# Nanobody side chains at the surface of a bacterial helix-turn-helix protein

A surface that mixes charged groups, amides and small nonpolar side chains poses a chemical problem: a binder must cover the greasy parts without stranding polar groups away from water. The target here, a bacterial HTH cro/C1-type domain-containing protein, presents such a surface on its helices and connecting loops. The binder is a nanobody of 121 residues.

Target sequence: MVDFYEYSTPELVRLLGERFKEYRIRCNLTQKDVSEQSGIGLTTIHKFENGTAGNISLSTFIVLLKVVGQINEIDHVLPELPESPYQMRREDRKAQRVRHTK

Starting nanobody: QVQLVETGGGLVQPGGSLRLSCTASGFTSNEPFMHWVRQAPGKGLEWLSGINVYAGFTWYADSVKGRFTISRDNAKNTLYLQMNSLQPDDTAVYFCAKGWSGPPGLDYDYWGQGTQVTVSS

In silico complex, binder last:
């Protein structure tokens, strides 16, 4: 079990770089392959993966997620917040009652 | 379950063209790569082309580069292979595949049934 509150920001970036390397290898991609697909410099990818970058731009990280098929996981990072109880989608609730009376 | 169905195969004369289609149906999976692979009579599988559906990057085997073009219509969840300048050596069953592996691997998670392409006079 990982407690992310115990990690500094640079440690979290390093962790993400290490994990990205694992996903890249699962995809049978070299760092050069990732560079060509993403348009991101080879040196940037290398430093991200080996933990020497210290940071990474959000746009770069998002493109890297696309390359390795993890873009849908963004919804788990900052999921859409629910509407207030009074503004909850009335159409969904009405549709459910109609289907249940079938 | 994702299902892949190829269409567009048939008989064509040497020098002709065909466009293959591969339609995916069922629930969506996250595998980023789709591929075209063929099997000539009595031969093994040959990887031809691939695309990363999220990043849009494409790859081609040297044997088809310049003659074949892979593309995708994300709205229709359909992969295409435009095949030009076909020759008898292109006669094969053509498969659509999807998986986590980038080219030129053949270890893919989903395969279509294949469509026959025959090039003869």
């Amino acid at each position: 079990m990982v407690d992310f509150y115990e990690y500094s920001t640079p440690e979290l970036v390093r962790l993400l770089g290490e994990r990205f390397k694992e996903y890249r290898i699962r995809c049978n991609l070299t760092q050069k392959d990732v560079s060509e697909q993403s348009g991101i410099g080879l040196t940037t990818i290398h430093k991200f993966e080996n933990g020497t970058a210290g940071n990474i731009s959000l746009s770069t990280f998002i493109v890297l997620l696309k390359v390795v098929g993890q873009i849908n996981e963004i919804d788990h990072v900052l999921p859409e917040l629910p509407e207030s109880p009074y503004q909850m989608r009335r159409e969904d609730r009405k549709a459910q009652r109609v289907r249940h009376t079938k | 379950q994702v299902q892949l169905v190829e269409t567009g195969g048939g008989l064509v004369q040497p020098g002709g063209s065909l466009r293959l289609s591969c339609t995916a149906s069922g629930f969506t999976s996250n595998e980023p790569f789709m591929h075209w692979v063929r099997q000539a009579p009595g031969k093994g599988l040959e990887w031809l082309s691939g695309i990363n559906v999220y990043a849009g990057f494409t790859w081609y085997a040297d044997s088809v580069k310049g003659r074949f073009t892979i593309s995708r219509d994300n709205a229709k969840n359909t992969l295409y292979l435009q095949m030009n300048s076909l020759q008898p050596d292109d006669t094969a069953v053509y498969f659509c595949a999807k998986g986590w592996s980038g080219p030129p691997g053949l270890d893919y998670d989903y395969w279509g049934q294949g469509t026959q392409v025959t090039v003869s006079s």

All structures and outcomes here are computed predictions, not measurements. Each mutant is made from the baseline, the best design so far, and compared with it. Numbering is sequential along each chain rather than by an antibody scheme, and CDR1, CDR2 and CDR3 are the nanobody's binding loops.

Mutant 1. Problem: What is the expected effect on affinity of changing phenylalanine 57 to histidine? Solution: None to speak of, so the starting design remains the baseline. Phe57 in CDR2 rests against target Gln37, and histidine does the same. A smaller, more polar ring seems an adequate partner for this glutamine.

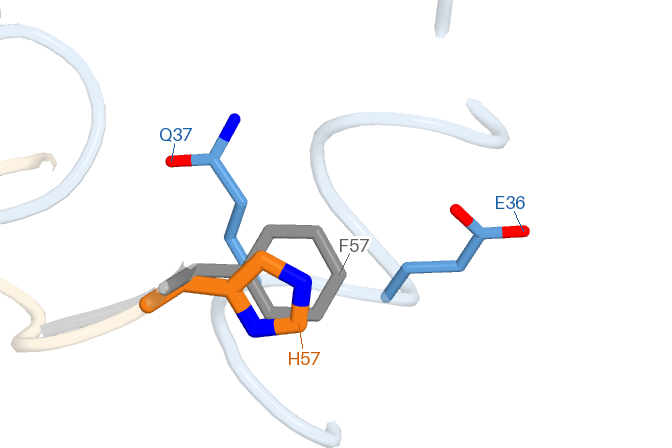
Phenylalanine 57 to histidine, with the old side chain in gray, the new one in orange, and target Glu36 and Gln37 in blue. Throughout, dashed lines are the polar contacts of just the one model drawn; the text counts only contacts that most of the models share.

Mutant 2. Problem: Characterise the outcome of changing asparagine 52 to arginine. Solution: Predicted binding is greatly impaired. Asn52 in CDR2 hydrogen-bonds to the backbone of target Val67, whereas the mutant cannot be placed reliably on the target. A long, charged side chain probably cannot fit where the short amide sits.

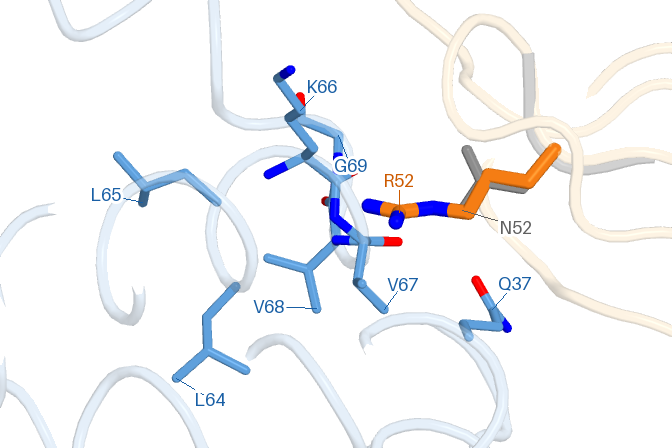
Asparagine 52 to arginine, overlaid on the baseline pose, with target Gln37 and Leu64 through Gly69.

Mutant 3. Problem: Is changing tryptophan 100 to alanine cause for worry or for optimism? Solution: Worry, as binding is predicted to worsen. Trp100 in CDR3 lies against target Arg26, and aromatic faces generally pair well with arginine. Alanine removes the whole ring system, and the resulting complex is uncertain.

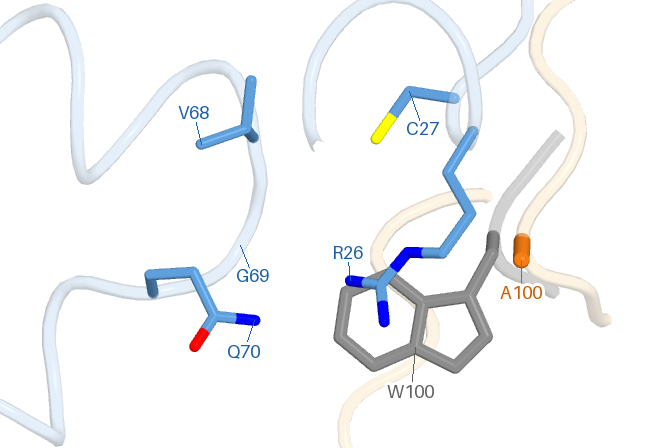
Tryptophan 100 to alanine, with target Arg26, Cys27 and Gly69.

Mutant 4. Problem: Would changing tyrosine 54 to lysine be worth keeping? Solution: No, predicted binding declines sharply. Tyr54 in CDR2 covers target Lys66, Gly69 and Ile71, while the mutant has no dependable placement. Lysine lacks the broad ring and may also be repelled by the charge on Lys66.

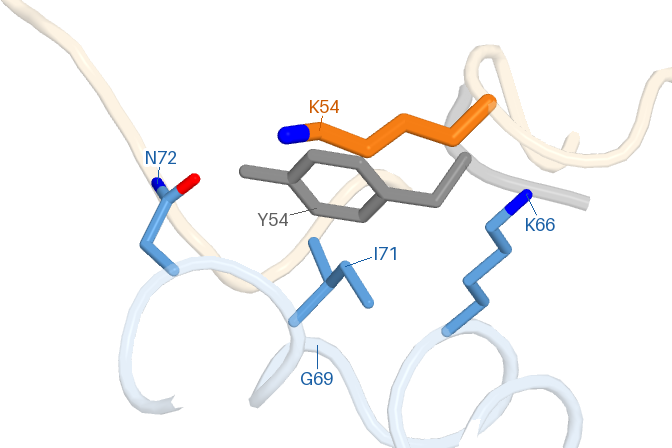
Tyrosine 54 to lysine, overlaid on the baseline pose, with target Lys66, Gly69 and Ile71.

Mutant 5. Problem: Does changing serine 101 to tyrosine improve complementarity? Solution: No, modelled binding worsens. Ser101 in CDR3 only grazes target Cys27 and Asn28, so lost contacts do not explain the result. The large ring may crowd the loop, but the mutant's structure is too uncertain to tell.

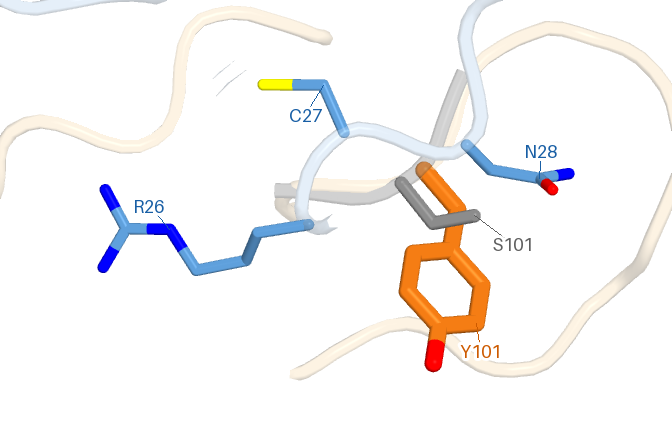
Serine 101 to tyrosine, with target Arg26, Cys27 and Asn28.

Mutant 6. Problem: Assess whether changing asparagine 52 to leucine gains or loses affinity. Solution: A large loss is predicted, with no trustworthy arrangement of the complex. Leucine is close to asparagine in size, but its side chain cannot hydrogen-bond to target Val67. This suggests that polarity matters here as well as fit.

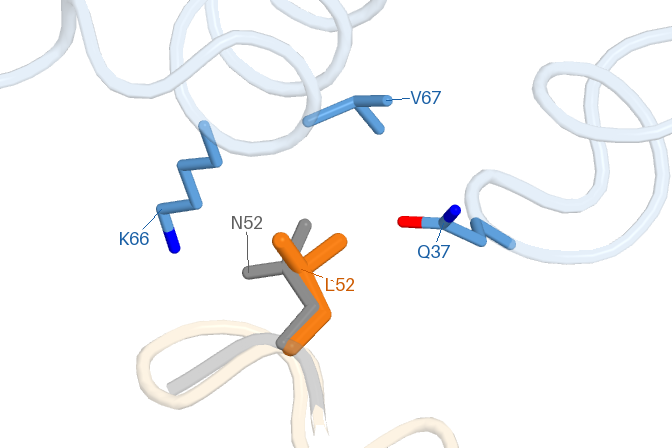
Asparagine 52 to leucine, overlaid on the baseline pose, with target Gln37, Lys66 and Val67.

Mutant 7. Problem: What happens to expected affinity on changing glycine 102 to isoleucine? Solution: It decreases. Gly102 in CDR3 shares a backbone-to-backbone hydrogen bond with target Cys27, and the mutant's contacts are unresolved. Isoleucine branches right beside the backbone, which may disfavor the loop shape that this bond needs.

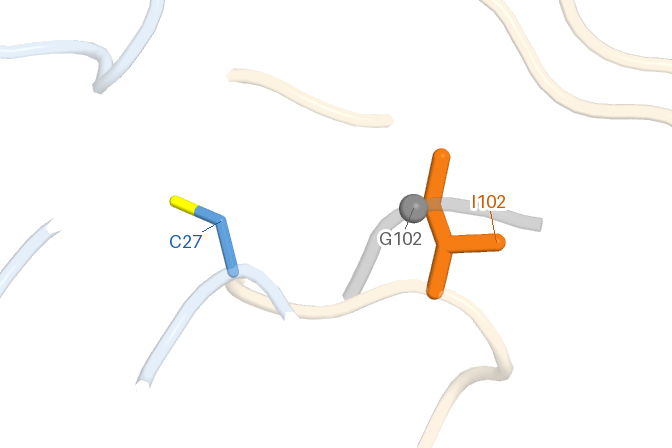
Glycine 102 to isoleucine, with target Cys27.

Mutant 8. Problem: Characterise the effect of changing tryptophan 100 to leucine. Solution: Computed binding is impaired. The tryptophan's contact with target Arg26 gives way to an ill-defined interface. Since alanine also falls short, a nonpolar side chain alone seems unable to replace the wide aromatic face.

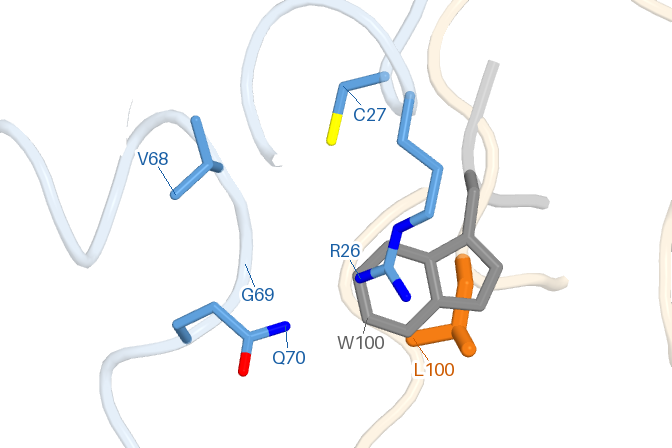
Tryptophan 100 to leucine, with target Arg26, Cys27 and Gly69.

Mutant 9. Problem: Should a designer welcome or fear changing phenylalanine 57 to leucine? Solution: Fear it, since binding is expected to weaken. The ring that lies on target Gln37 is gone, and leucine's position is unclear. Histidine is tolerated here, so flatness probably counts for more than greasiness.

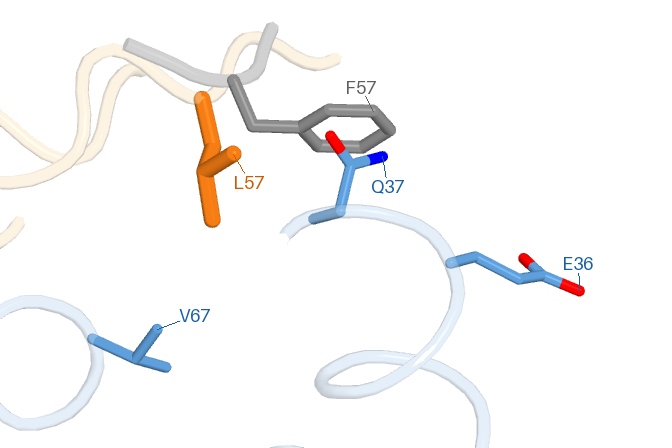
Phenylalanine 57 to leucine, with target Glu36, Gln37 and Val67.

Mutant 10. Problem: Is changing asparagine 52 to threonine worth adopting? Solution: No, predicted binding declines, though less than with arginine or leucine. No reliable structure shows whether the bond to target Val67 survives. Threonine is small and polar, but its hydroxyl may not reach as far as the amide does.

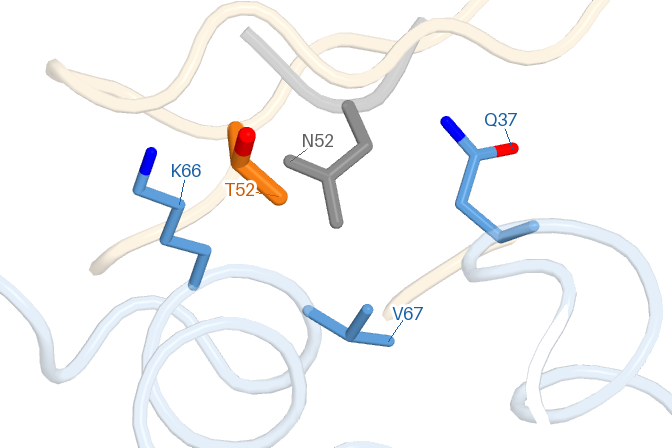
Asparagine 52 to threonine, with target Gln37, Lys66 and Val67.

Mutant 11. Problem: Does changing asparagine 52 to tyrosine improve the fit? Solution: No, modelled binding is far worse, and the nanobody's placement is in doubt. Tyrosine can form hydrogen bonds, but its bulky ring probably carries the hydroxyl well past the spot where asparagine meets target Val67.

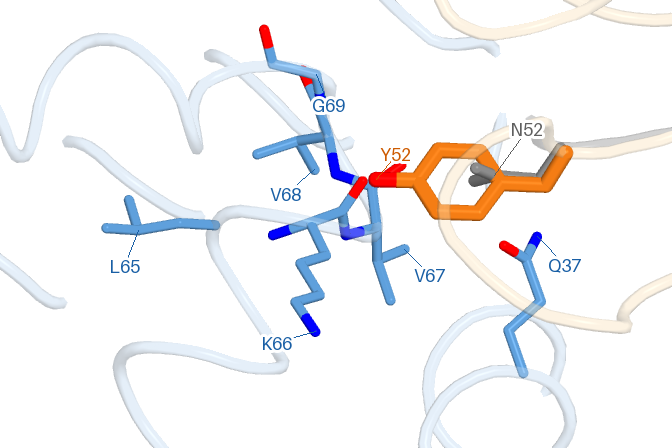
Asparagine 52 to tyrosine, overlaid on the baseline pose, with target Gln37 and Leu65 through Gly69.

Mutant 12. Problem: Is changing proline 103 to leucine likely to gain or lose affinity? Solution: Neither; predicted affinity holds, and the baseline stays. Pro103 in CDR3 just brushes target Asn28, whereas leucine settles against it and binder Ser101 gains a hydrogen bond to it. Binder Trp59 meanwhile loses contact with target Gln37, so the gains and the loss may cancel.

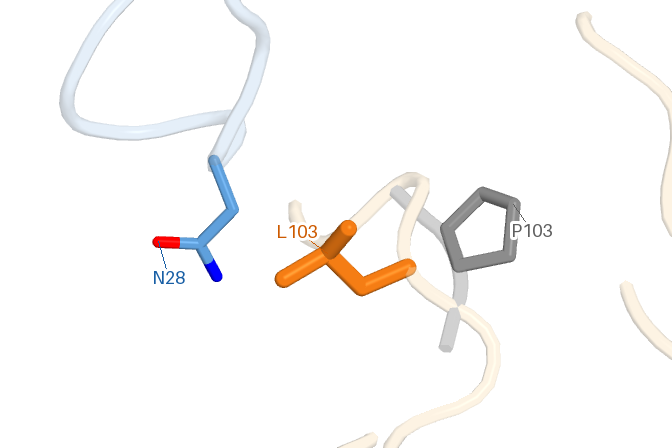
Proline 103 to leucine, with target Asn28.

Mutant 13. Problem: How is affinity expected to respond to changing proline 32 to serine? Solution: With a large predicted decrease. Pro32 in CDR1 sits against target Gly69, where the absence of a side chain allows close approach. The mutant yields no convincing complex, perhaps because serine gives up both a snug nonpolar ring and loop rigidity.

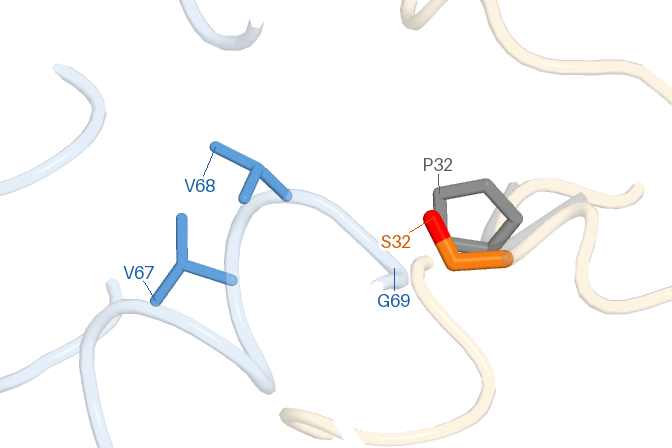
Proline 32 to serine, with target Val67, Val68 and Gly69.

Mutant 14. Problem: Describe the outcome of changing phenylalanine 33 to isoleucine. Solution: Computed binding is severely impaired. Phe33 in CDR1 covers a nonpolar patch formed by target Cys27 and Leu29, and the mutant's contacts cannot be assigned. Isoleucine is also hydrophobic, so the missing property is probably the ring's reach or shape.

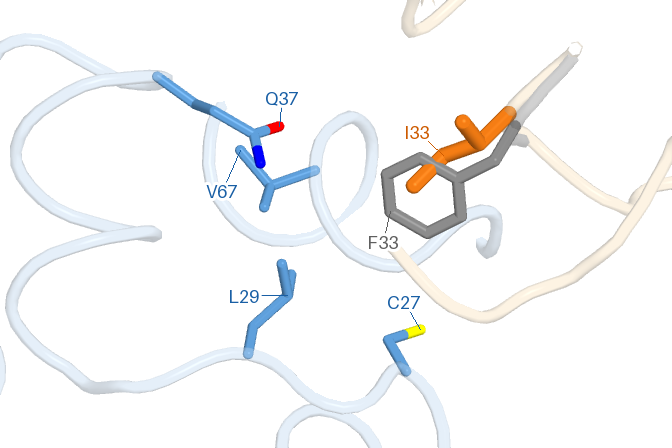
Phenylalanine 33 to isoleucine, overlaid on the baseline pose, with target Cys27, Leu29, Gln37 and Val67.

Mutant 15. Problem: Is changing tyrosine 54 to arginine grounds for hope or for concern? Solution: Concern, because binding is predicted to worsen greatly. Tyrosine's contacts with target Lys66, Gly69 and Ile71 give way to an uncertain interface. As with lysine, a flexible cation seems a poor substitute for a ring lying on hydrocarbon beside a positive charge.

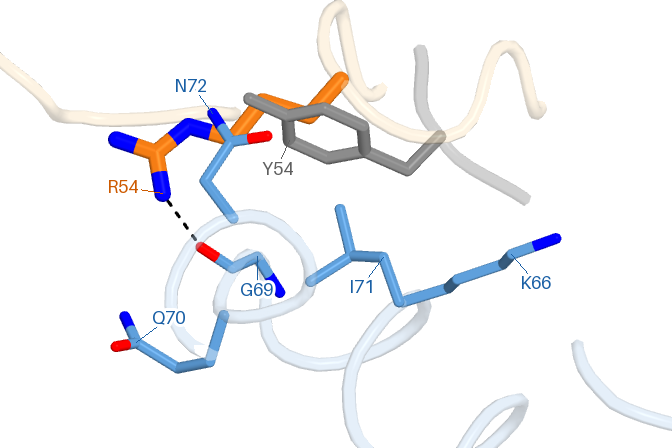
Tyrosine 54 to arginine, with target Lys66, Gly69 and Ile71.

Mutant 16. Problem: Would changing alanine 55 to valine be worth keeping? Solution: Yes, predicted binding improves, and this mutant becomes the baseline. Ala55 in CDR2 scarcely reaches target Val67, while valine presses against both Lys66 and Val67. Its two extra carbons plausibly fill a gap beside the target's valine and the hydrocarbon stem of its lysine.

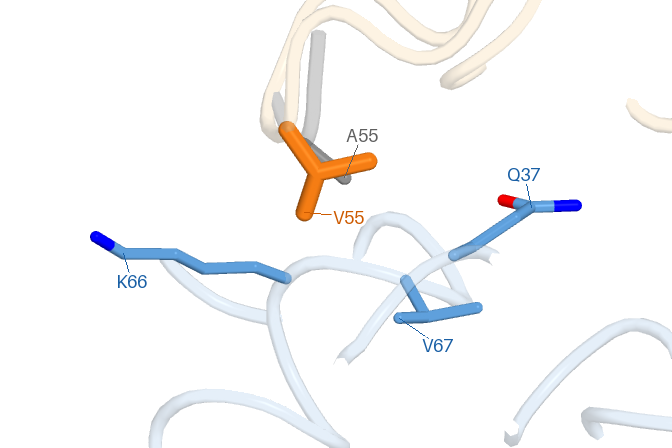
Alanine 55 to valine, with target Gln37, Lys66 and Val67.

Mutant 17. Problem: Does changing asparagine 30 to glutamine improve complementarity? Solution: No, modelled binding is about the same, and the baseline keeps Asn30. This CDR1 residue hydrogen-bonds to target Asn72, and the longer glutamine bonds to Glu73 instead. One polar contact apparently replaces another of similar worth.

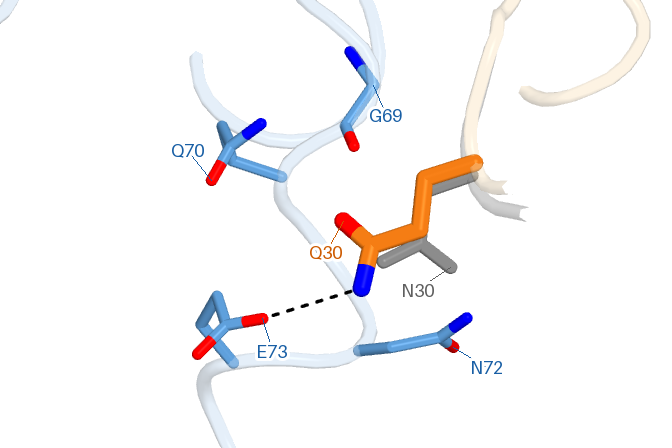
Asparagine 30 to glutamine, with target Asn72 and Glu73.

Mutant 18. Problem: Assess whether changing glycine 102 to phenylalanine gains or loses affinity. Solution: A gain is predicted, and Phe102 joins Val55 in the baseline. In the preceding baseline, Gly102 only skims target Cys27 and Asn28. Phe102 makes the backbone-to-backbone hydrogen bond with Cys27, adds a backbone hydrogen bond to Asn28, and lies against target Leu29 and Asp33, although binder Trp59 loses contact with target Gln37. Unlike isoleucine, tried on the starting design, phenylalanine branches farther from the backbone, which may let it cover more surface without straining the loop.

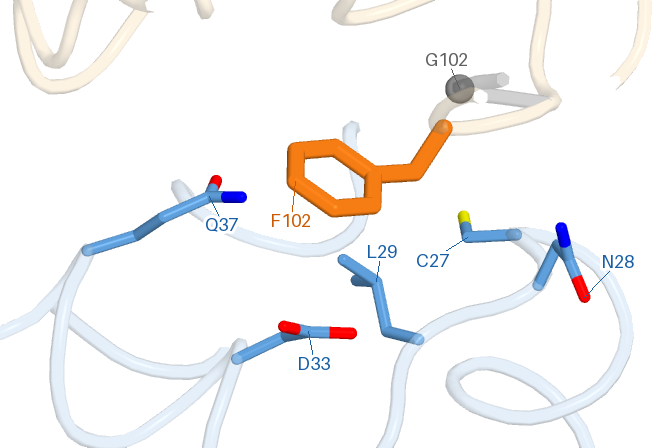
Glycine 102 to phenylalanine, with target Cys27, Asn28, Leu29 and Asp33.

Mutant 19. Problem: What is the expected effect on affinity of changing proline 103 to glycine? Solution: A predicted increase, so Gly103 enters the baseline. Both residues make only glancing contact with target Asn28. Elsewhere, binder Pro32 gains contact with target Val68, and binder Phe102 loses its bond to Asn28. These contacts do not clearly explain the gain. Glycine may let the loop relax in a way that neither proline nor leucine allows, although leucine is tested only on an earlier baseline.

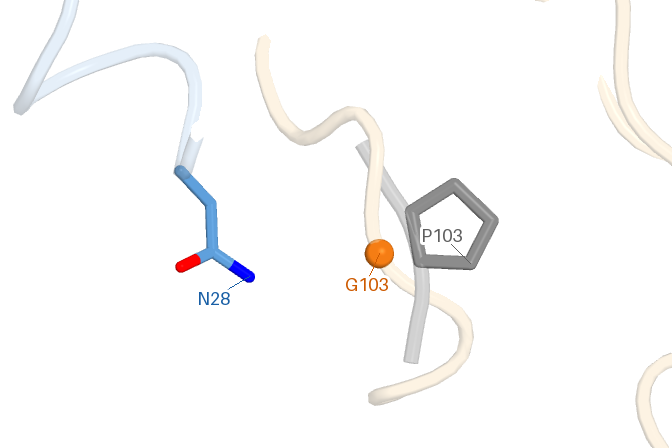
Proline 103 to glycine, with target Asn28.

The best design overall carries three changes: alanine 55 to valine, glycine 102 to phenylalanine and proline 103 to glycine. Its predicted binding is far better than that of the start, and its interface is modelled with confidence.

Final nanobody: QVQLVETGGGLVQPGGSLRLSCTASGFTSNEPFMHWVRQAPGKGLEWLSGINVYVGFTWYADSVKGRFTISRDNAKNTLYLQMNSLQPDDTAVYFCAKGWSFGPGLDYDYWGQGTQVTVSS

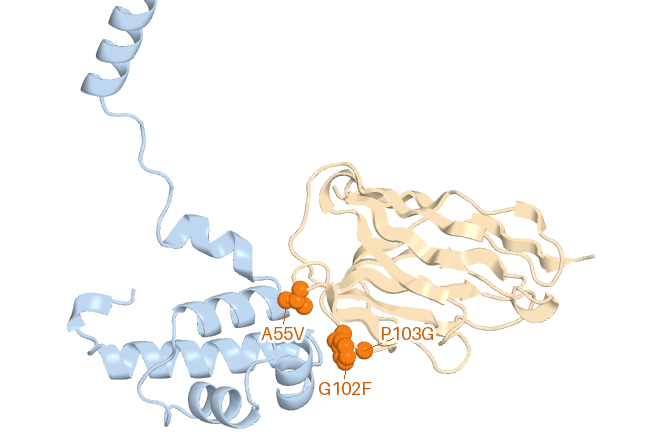
The whole final complex, with the target in pale blue, the binder in pale orange and the side chains that differ from the start as orange spheres.

Against this target, the predictions favor a binder that combines rings with a few well-placed hydrogen bonds. In CDR1, Pro32 fits against target Val68 and Gly69, and Phe33 covers Cys27 and Leu29, while position 30 accepts either asparagine or glutamine. In CDR2, the short amide of Asn52 bonds to target Gln37 and the Val67 backbone, and it outperforms every replacement tried. Tyr54 spans target Lys66, Gly69 and Ile71, and Val55 adds a compact nonpolar contact with Lys66. Position 57 prefers a flat ring, phenylalanine or histidine, against target Gln37.

In CDR3, the predictions favor Trp100 against target Arg26 and Gly69. They also favor Phe102, its backbone bonded to target Cys27 and its ring over Leu29, Asp33 and Gln37, followed by a flexible glycine at 103. They disfavor a positive charge at binder position 54, serine at 32, tyrosine at 101, isoleucine at 102, and aliphatic substitutes for the aromatic rings at 33, 57 and 100.